The target is a glutaredoxin from Hippea, a member of a family of small redox proteins. Its binding site comprises a helix near the C-terminus, the loop after it and neighbouring strands.

Target sequence: MKSIKELPETKGKYVLMFVSNHCPYCRQMEKLMKQIEKDYLDKGIEFYVLNISSNPEIATKYNIMSTPLTYFMNGKEVVGKEMGAVSKRAVELELEELLKAGEFIKKIKKLFGFGKG

Starting design, a 92-residue helical minibinder: SAMRSMTVDFKRFIEEMKEEGKVPDNPEESAEKMEIAAELFGGKKLAKKMKKKAEKRAKERKSNTPEGFKEVVVLMFEDLLELMKEAEAEAN

Modelled complex:
């Protein structure tokens, strides 16, 4: 997982987990995410962690009230959200949904001739 | 959820297509493509529902002009969007 201080500006797919210094479940979730990341490295999903204790303006701007808080993002679109400690299966289900994000509309655009130059 | 995201994306696609003046003007070809799109979203069951809707729309058209054909195609897009919303609600 890559530690960041600002939200990503990517158009791609990513996981963003917010953590804090006094967070009983954050270490558990970071460990879980590092394990899962290995299974998704070649699928085009980036894994980020942002510590809101070091970045309090981010917590205020996005109204982050508790940690861990995990977002599953496709560009600016929130595809999924998990609060607190969750199971590996819950994370994997969210990742499978994230992989599907945008693929439907790509196929639709191609079908109606909008995706071909 | 993925179904919700796909529905939102499809609604946005309809809006952009209409604003850009890119509405297809061939109801028969569009009906075939709508059925394929329905199958991609919700399988053969949804595709069958879309086929019935598209056949009804083709019978209801009042004009044999490009503008009339585009109107029918827009209605087909809106029908598919409603079917997608119904399928999403059933999955919840």
């Amino acid at each position: 997982m890559k530690s960041i201080k600002e939200l990503p500006e990517t158009k791609g797919k990513y996981v963003l987990m917010f953590v804090s210094n006094h967070c009983p479940y954050c270490r558990q979730m970071e460990k879980l995410m590092k394990q899962i990341e290995k299974d998704y490295l070649d699928k085009g999903i980036e894994f980020y962690v942002l510590n809101i204790s070091s970045n309090p303006e981010i917590a205020t701007k996005y109204n982050i009230m508790s940690t861990p808080l995990t977002y599953f993002m496709n560009g600016k679109e929130v595809v999924g959200k998990e609060m607190g400690a969750v199971s590996k299966r819950a994370v994997e289900l969210e990742l499978e949904e994230l992989l599907k994000a945008g693929e439907f509309i790509k196929k639709i655009k191609k079908l109606f001739g909008f995706g071909k130059g | 959820s993925a179904m919700r995201s796909m529905t939102v994306d499809f609604k946005r696609f309809i809006e952009e297509m209409k604003e850009e003046g890119k509405v297809p003007d061939n109801p028969e070809e569009s009906a075939e493509k709508m059925e394929i799109a329905a199958e991609l979203f919700g399988g053969k069951k949804l595709a069958k529902k879309m086929k019935k809707k598209a056949e009804k729309r083709a019978k209801e058209r009042k004009s044999n002009t490009p503008e009339g054909f585009k109107e029918v195609v827009v209605l087909m897009f809106e029908d598919l969007l409603e079917l997608m919303k119904e399928a999403e609600a059933e999955a919840n």

Every structure and outcome here is computed, with nothing measured in a lab. Each edit is made to the binder, starting from the best design so far.

## Step 1: Met17 to Pro

Problem: Met17, in the binder's first helix, rests against target Phe114. Which way does predicted binding move with Met17 to Pro?

Solution: Downward, so Met17 stays. The variant cannot be placed on the target with confidence. Proline lacks a backbone NH and probably disturbs the helix, besides removing methionine's nonpolar reach.

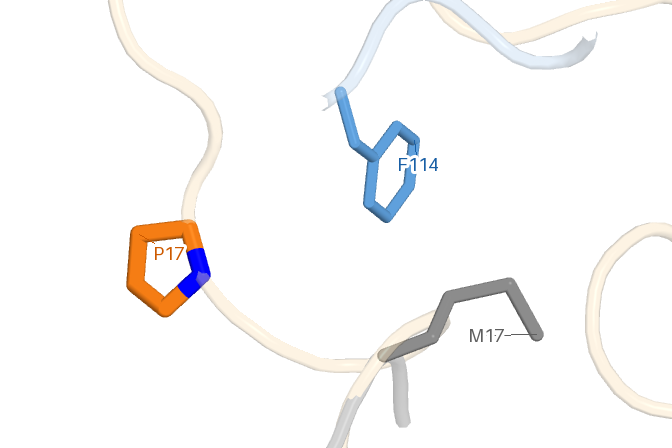
Met17 to Pro, overlaid on the earlier pose near target Phe114, with the old side chain gray, the new one orange and the target's residues blue. In every panel, a dashed line is a polar contact in that particular model; the text counts only contacts that most of the models share.

## Step 2: Leu40 to Asn

Problem: Leu40, in the binder's second helix, touches target Phe104 and Lys107. Does Leu40 to Asn improve predicted affinity?

Solution: No, predicted affinity is steady, and Leu40 stays. Asparagine keeps the Phe104 contact but loses Lys107, which suggests that the latter contributes little.

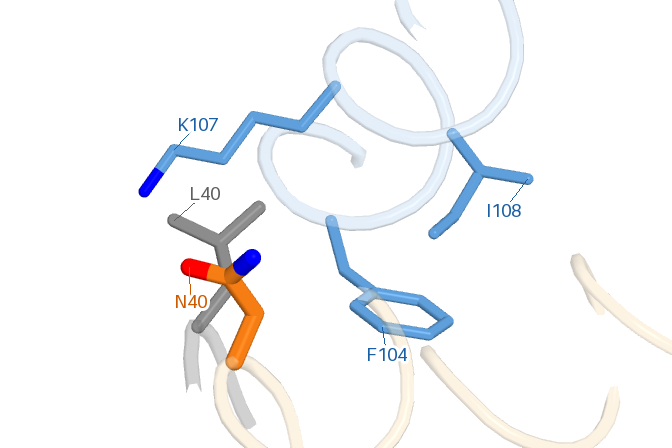
Leu40 to Asn, with target Phe104, Lys107 and Ile108.

## Step 3: Ala2 to Gln

Problem: Ala2, at the start of the first helix, hydrogen-bonds through its backbone to target Glu97. How does Ala2 to Gln rank against the best design so far?

Solution: They look equivalent in the prediction, so Ala2 remains. The hydrogen bond gives way to contact with target Lys100, apparently an even trade.

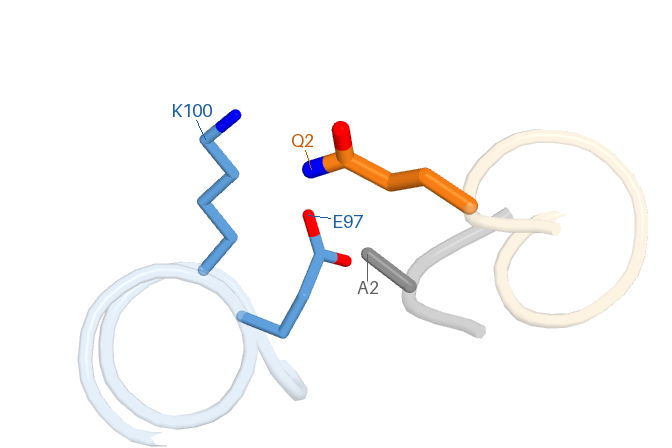
Ala2 to Gln, with target Glu97 and Lys100.

## Step 4: Ser5 to Ala

Problem: Ser5, in the first helix, hydrogen-bonds to Glu77 on a target strand. Does Ser5 to Ala damage the interface?

Solution: No, predicted binding benefits greatly, and the edit is carried forward. Ala5 sits against target Val79 and hydrogen-bonds through its backbone to target Asn74. Binder Ser1 gains a backbone hydrogen bond with Val79, while binder Arg4 touches that valine and forms a salt bridge with Glu77. Binder Asp9 no longer lies near the like charge of Glu77, though binder Phe10 loses contact with target Phe104. A small, helix-favoring, nonpolar side chain may let this end settle against the strands.

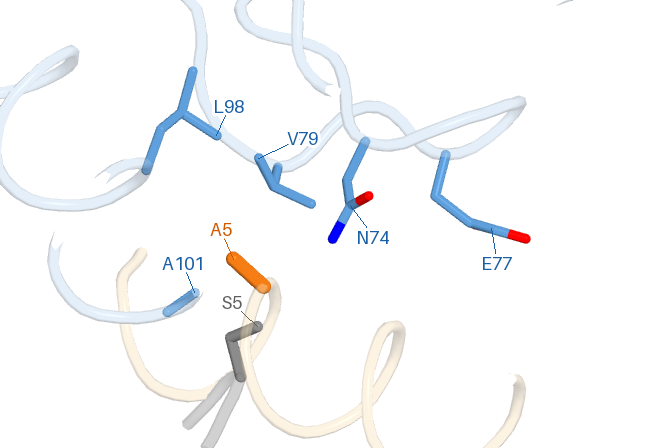
Ser5 to Ala, with target Asn74, Glu77 and Val79.

## Step 5: Ser1 to Thr

Problem: Ser1, at the binder's tip, shares a backbone hydrogen bond with target Val79. Is the Ser1 to Thr variant expected to bind more tightly?

Solution: No, modelled binding is weaker, and Ser1 stays. Threonine makes the same bond, so the contacts do not explain the drop.

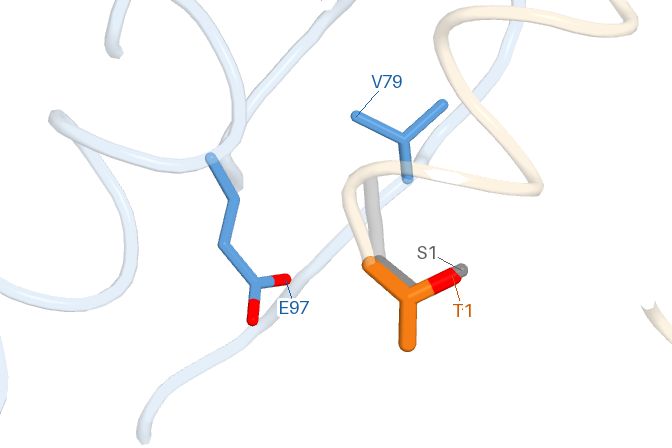
Ser1 to Thr, with target Val79 and Glu97.

## Step 6: Lys33 to Tyr

Problem: Lys33, in the second helix, lies against target Leu111 and Phe112 and hydrogen-bonds to the Leu111 backbone. In which direction does Lys33 to Tyr move predicted binding?

Solution: Sharply downward, so Lys33 remains. Tyrosine touches both residues but loses the hydrogen bond. Flexible lysine probably delivers its amine to a backbone carbonyl at the end of the target helix, in a way that a rigid ring cannot copy.

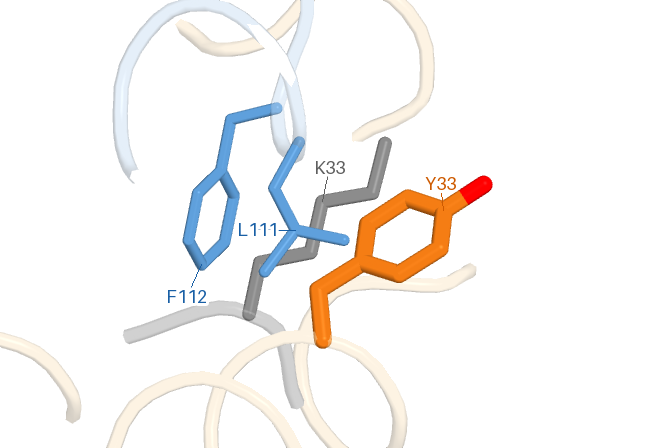
Lys33 to Tyr, with target Leu111 and Phe112.

## Step 7: Asp9 to Val

Problem: Asp9, in the first helix, now has a salt bridge to target Lys13, a hydrogen bond to target Asn74 and contact with target Ile105. Does Asp9 to Val improve predicted affinity?

Solution: Yes, predicted affinity improves, and Val9 is carried forward. Valine nestles against target Asn74, Ala101 and Ile105. Binder Phe10 regains target Phe104 and binder Arg12 meets target Glu77, while binder Ser1 and Ala2 lose their backbone bonds to target Val79 and Glu97. This largely nonpolar spot probably suits valine because burying a carboxylate costs more than its polar bonds repay.

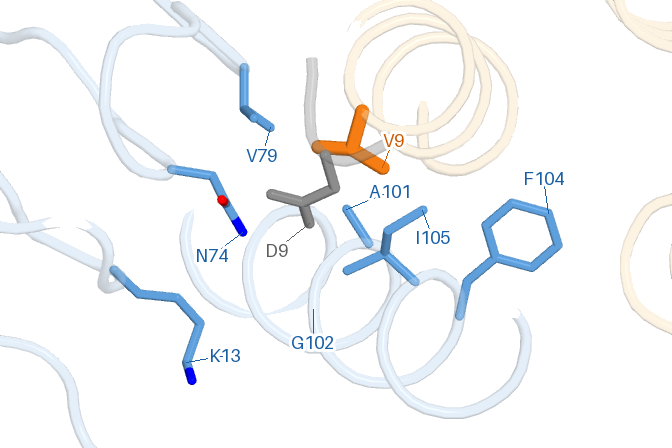
Asp9 to Val, with target Lys13, Asn74, Ala101 and Ile105.

## Step 8: Ile36 to Val

Problem: Ile36, in the second helix, touches target Leu111. Which is predicted to bind more strongly, Ile36 to Val or the best design so far?

Solution: Neither, and Ile36 stays. Valine still reaches Leu111, so the extra carbon seems dispensable.

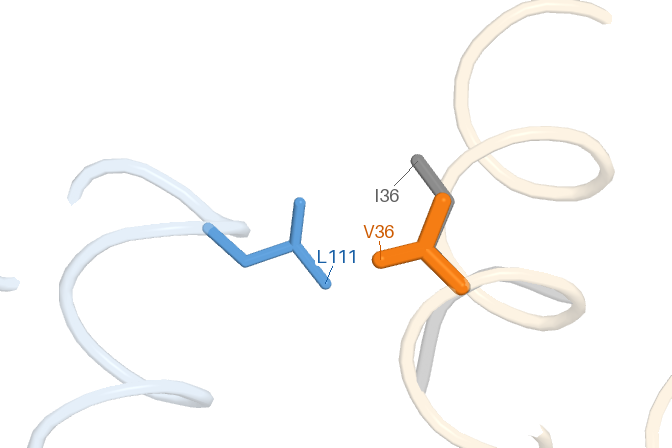
Ile36 to Val, with target Leu111.

## Step 9: Val8 to Ile

Problem: Val8, in the first helix, leans on target Glu77. Does Val8 to Ile harm the interface?

Solution: No, binding is expected to benefit, and Ile8 is carried forward. Isoleucine keeps Glu77 and also reaches target Val79, probably covering more nonpolar surface on the strand.

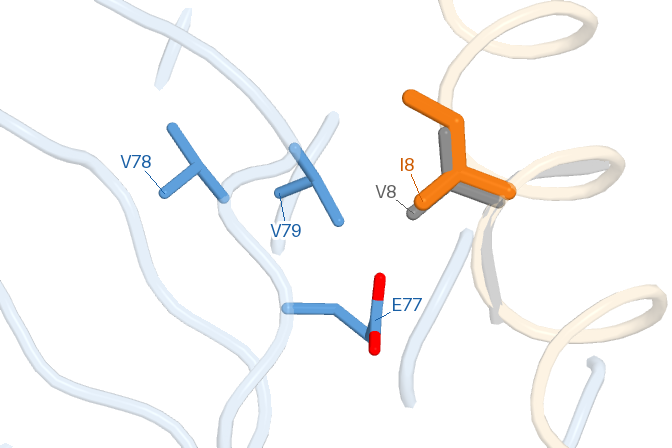
Val8 to Ile, with target Glu77, Val78 and Val79.

## Step 10: Phe13 to Ile

Problem: Phe13, in the first helix, sits among target Ile105, Ile108, Lys109 and Phe114. Does Phe13 to Ile tighten modelled binding?

Solution: No, modelled binding is far weaker, so Phe13 stays. Isoleucine loses Ile105 and the binder shifts. Despite new contacts from binder Arg4 and Ala5, binder Met6 parts from target Ala101 and Phe104. The smaller, branched side chain probably cannot fill the ring's space.

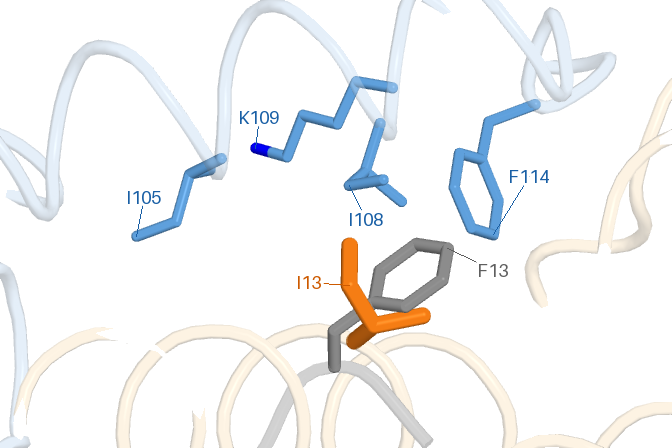
Phe13 to Ile, with target Ile105, Ile108, Lys109 and Phe114.

## Step 11: Phe13 to Tyr

Problem: Binder Phe13 starts with those same target neighbours. Which way does Phe13 to Tyr move predicted binding?

Solution: Neither way appreciably, and Phe13 remains. Tyrosine keeps those contacts, adds target Phe112 and hydrogen-bonds to the backbone of target Phe114, which binder Glu16 and Glu20 now also touch. Taken with the isoleucine result, this suggests that the aromatic ring is what matters.

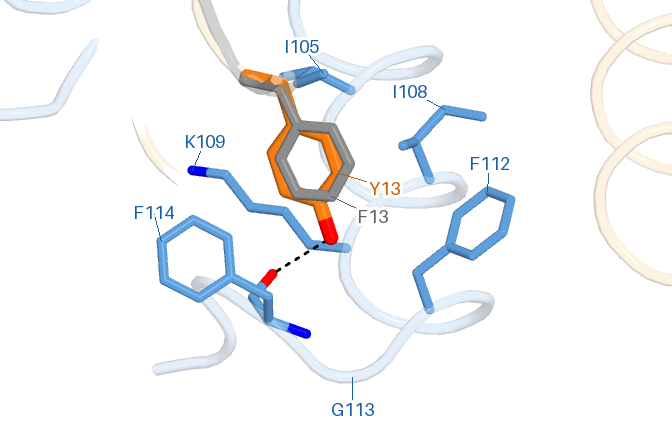
Phe13 to Tyr, with target Ile105, Ile108, Lys109, Phe112 and Phe114.

## Step 12: Val9 to Glu

Problem: Binder Val9 touches target Asn74, Ala101 and Ile105. Does Val9 to Glu raise computed affinity?

Solution: No, computed affinity drops steeply, and Val9 stays. Glutamate keeps Ala101 and Ile105 and, like aspartate, bonds to target Lys13 and Asn74. Binder Arg12 trades its packing against target Glu77 for new hydrogen bonds, and binder Phe10 loses target Phe104. Both acids fare worse than valine, supporting the idea that charge is costly here even with a salt bridge.

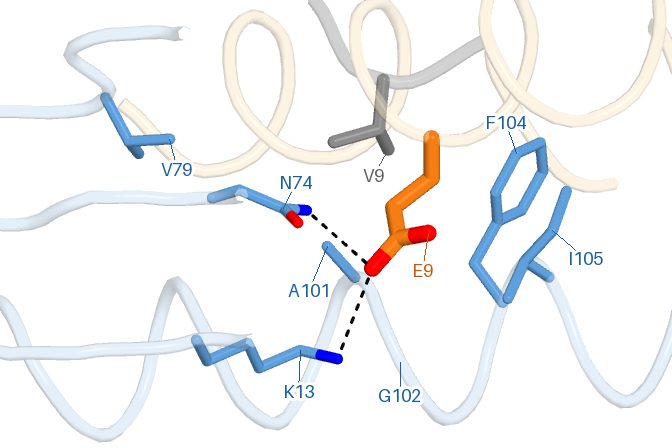
Val9 to Glu, with target Lys13, Asn74, Ala101 and Ile105.

## Step 13: Met17 to Asp

Problem: Binder Met17 lies against Phe114 in the target's loop. How does Met17 to Asp rank against the best design so far?

Solution: The best design so far is predicted to bind much more strongly and is kept. No reliable placement emerges for the variant, so there are no contacts to read. Aspartate and proline both remove a long nonpolar side chain and both suit helices poorly, and either effect could be responsible.

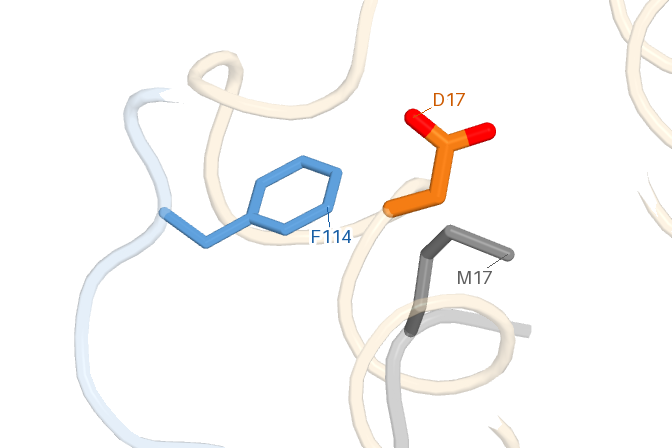
Met17 to Asp, overlaid on the earlier pose, with target Phe114.

## Step 14: Phe10 to His

Problem: Phe10, in the first helix, contacts target Phe104 and Ile108. Does Phe10 to His damage the interface?

Solution: Yes, predicted binding suffers badly, so Phe10 stays. The variant's position on the target is uncertain. Histidine's smaller, more polar ring plausibly matches these oily neighbours poorly.

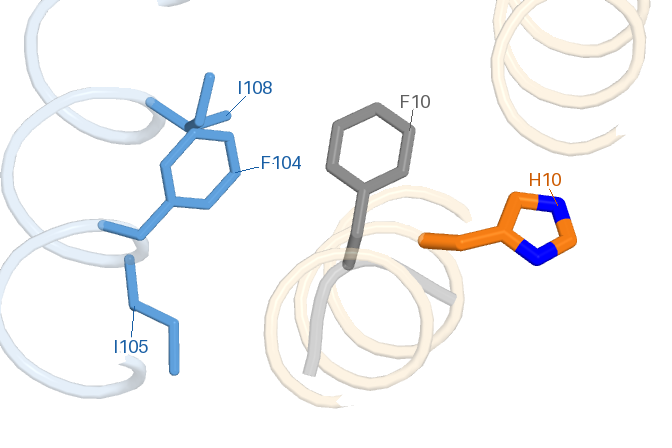
Phe10 to His, with target Phe104, Ile105 and Ile108.

## Step 15: Val9 to Met

Problem: Binder Val9 fits between target Asn74, Ala101 and Ile105. Is the Val9 to Met variant expected to bind more tightly?

Solution: No, predicted binding is essentially unchanged, and Val9 remains. Methionine adds target Val79, but binder Ile8 loses its contact and binder Arg12 its salt bridge with target Glu77. Gains and losses may cancel, and the position seems to accept nonpolar side chains of different lengths.

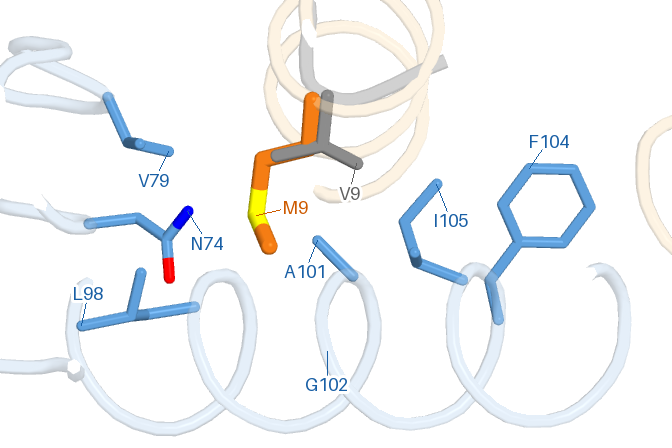
Val9 to Met, with target Asn74, Val79, Ala101 and Ile105.

## Step 16: Leu40 to Phe

Problem: Binder Leu40 rests on target Phe104 and Lys107. In which direction does Leu40 to Phe move predicted binding?

Solution: There is no clear change, so Leu40 stays. The ring adds target Lys100 and Glu103, while binder Met6 loses target Ala101. Since asparagine is also tolerated, this position appears permissive.

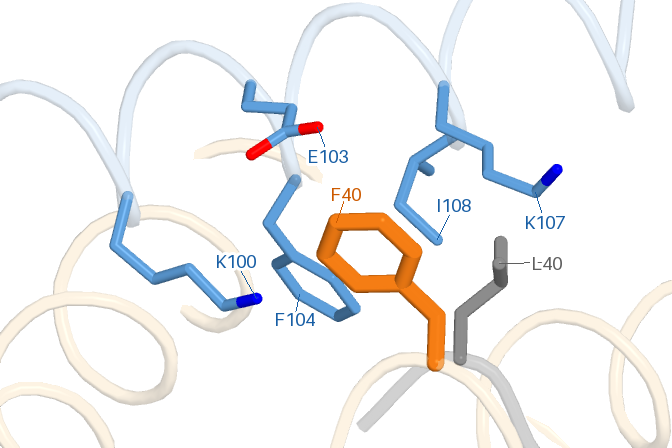
Leu40 to Phe, with target Lys100, Glu103, Phe104 and Lys107.

## What this target wants

The best design overall combines Ser5 to Ala, Asp9 to Val and Val8 to Ile. It is predicted to bind far better than the start, with a confidently modelled interface.

Final sequence: SAMRAMTIVFKRFIEEMKEEGKVPDNPEESAEKMEIAAELFGGKKLAKKMKKKAEKRAKERKSNTPEGFKEVVVLMFEDLLELMKEAEAEAN

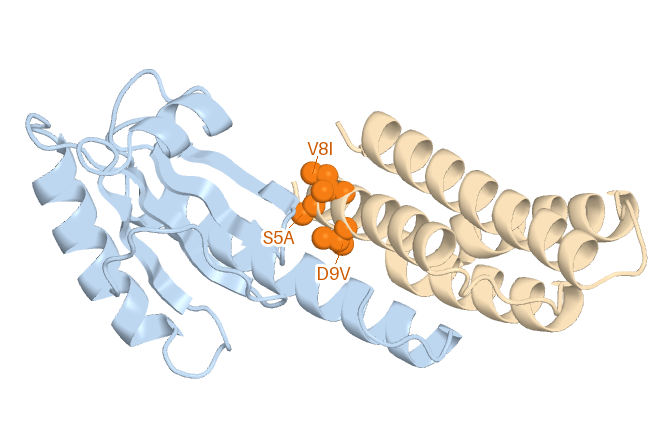
The final complex, with the target pale blue, the binder pale orange and the changed side chains Ala5, Ile8 and Val9 as orange spheres.

The predictions favor a nonpolar face where the binder's first helix meets the target's strands and helix: alanine at position 5, isoleucine at 8 and valine or methionine at 9. Along the target stretch from Phe104 to Phe114, they favor keeping binder Phe10, phenylalanine or tyrosine at 13, Met17, and Lys33 with its bond to the target backbone. Binder positions 2, 36 and 40 tolerate the substitutions tried.

The predictions disfavor threonine at binder position 1, acids at 9, histidine at 10, isoleucine at 13, proline or aspartate at 17 and tyrosine at 33. Extra contacts or a salt bridge do not by themselves improve predicted binding, and matching a side chain's shape and polarity to its surroundings appears to matter more.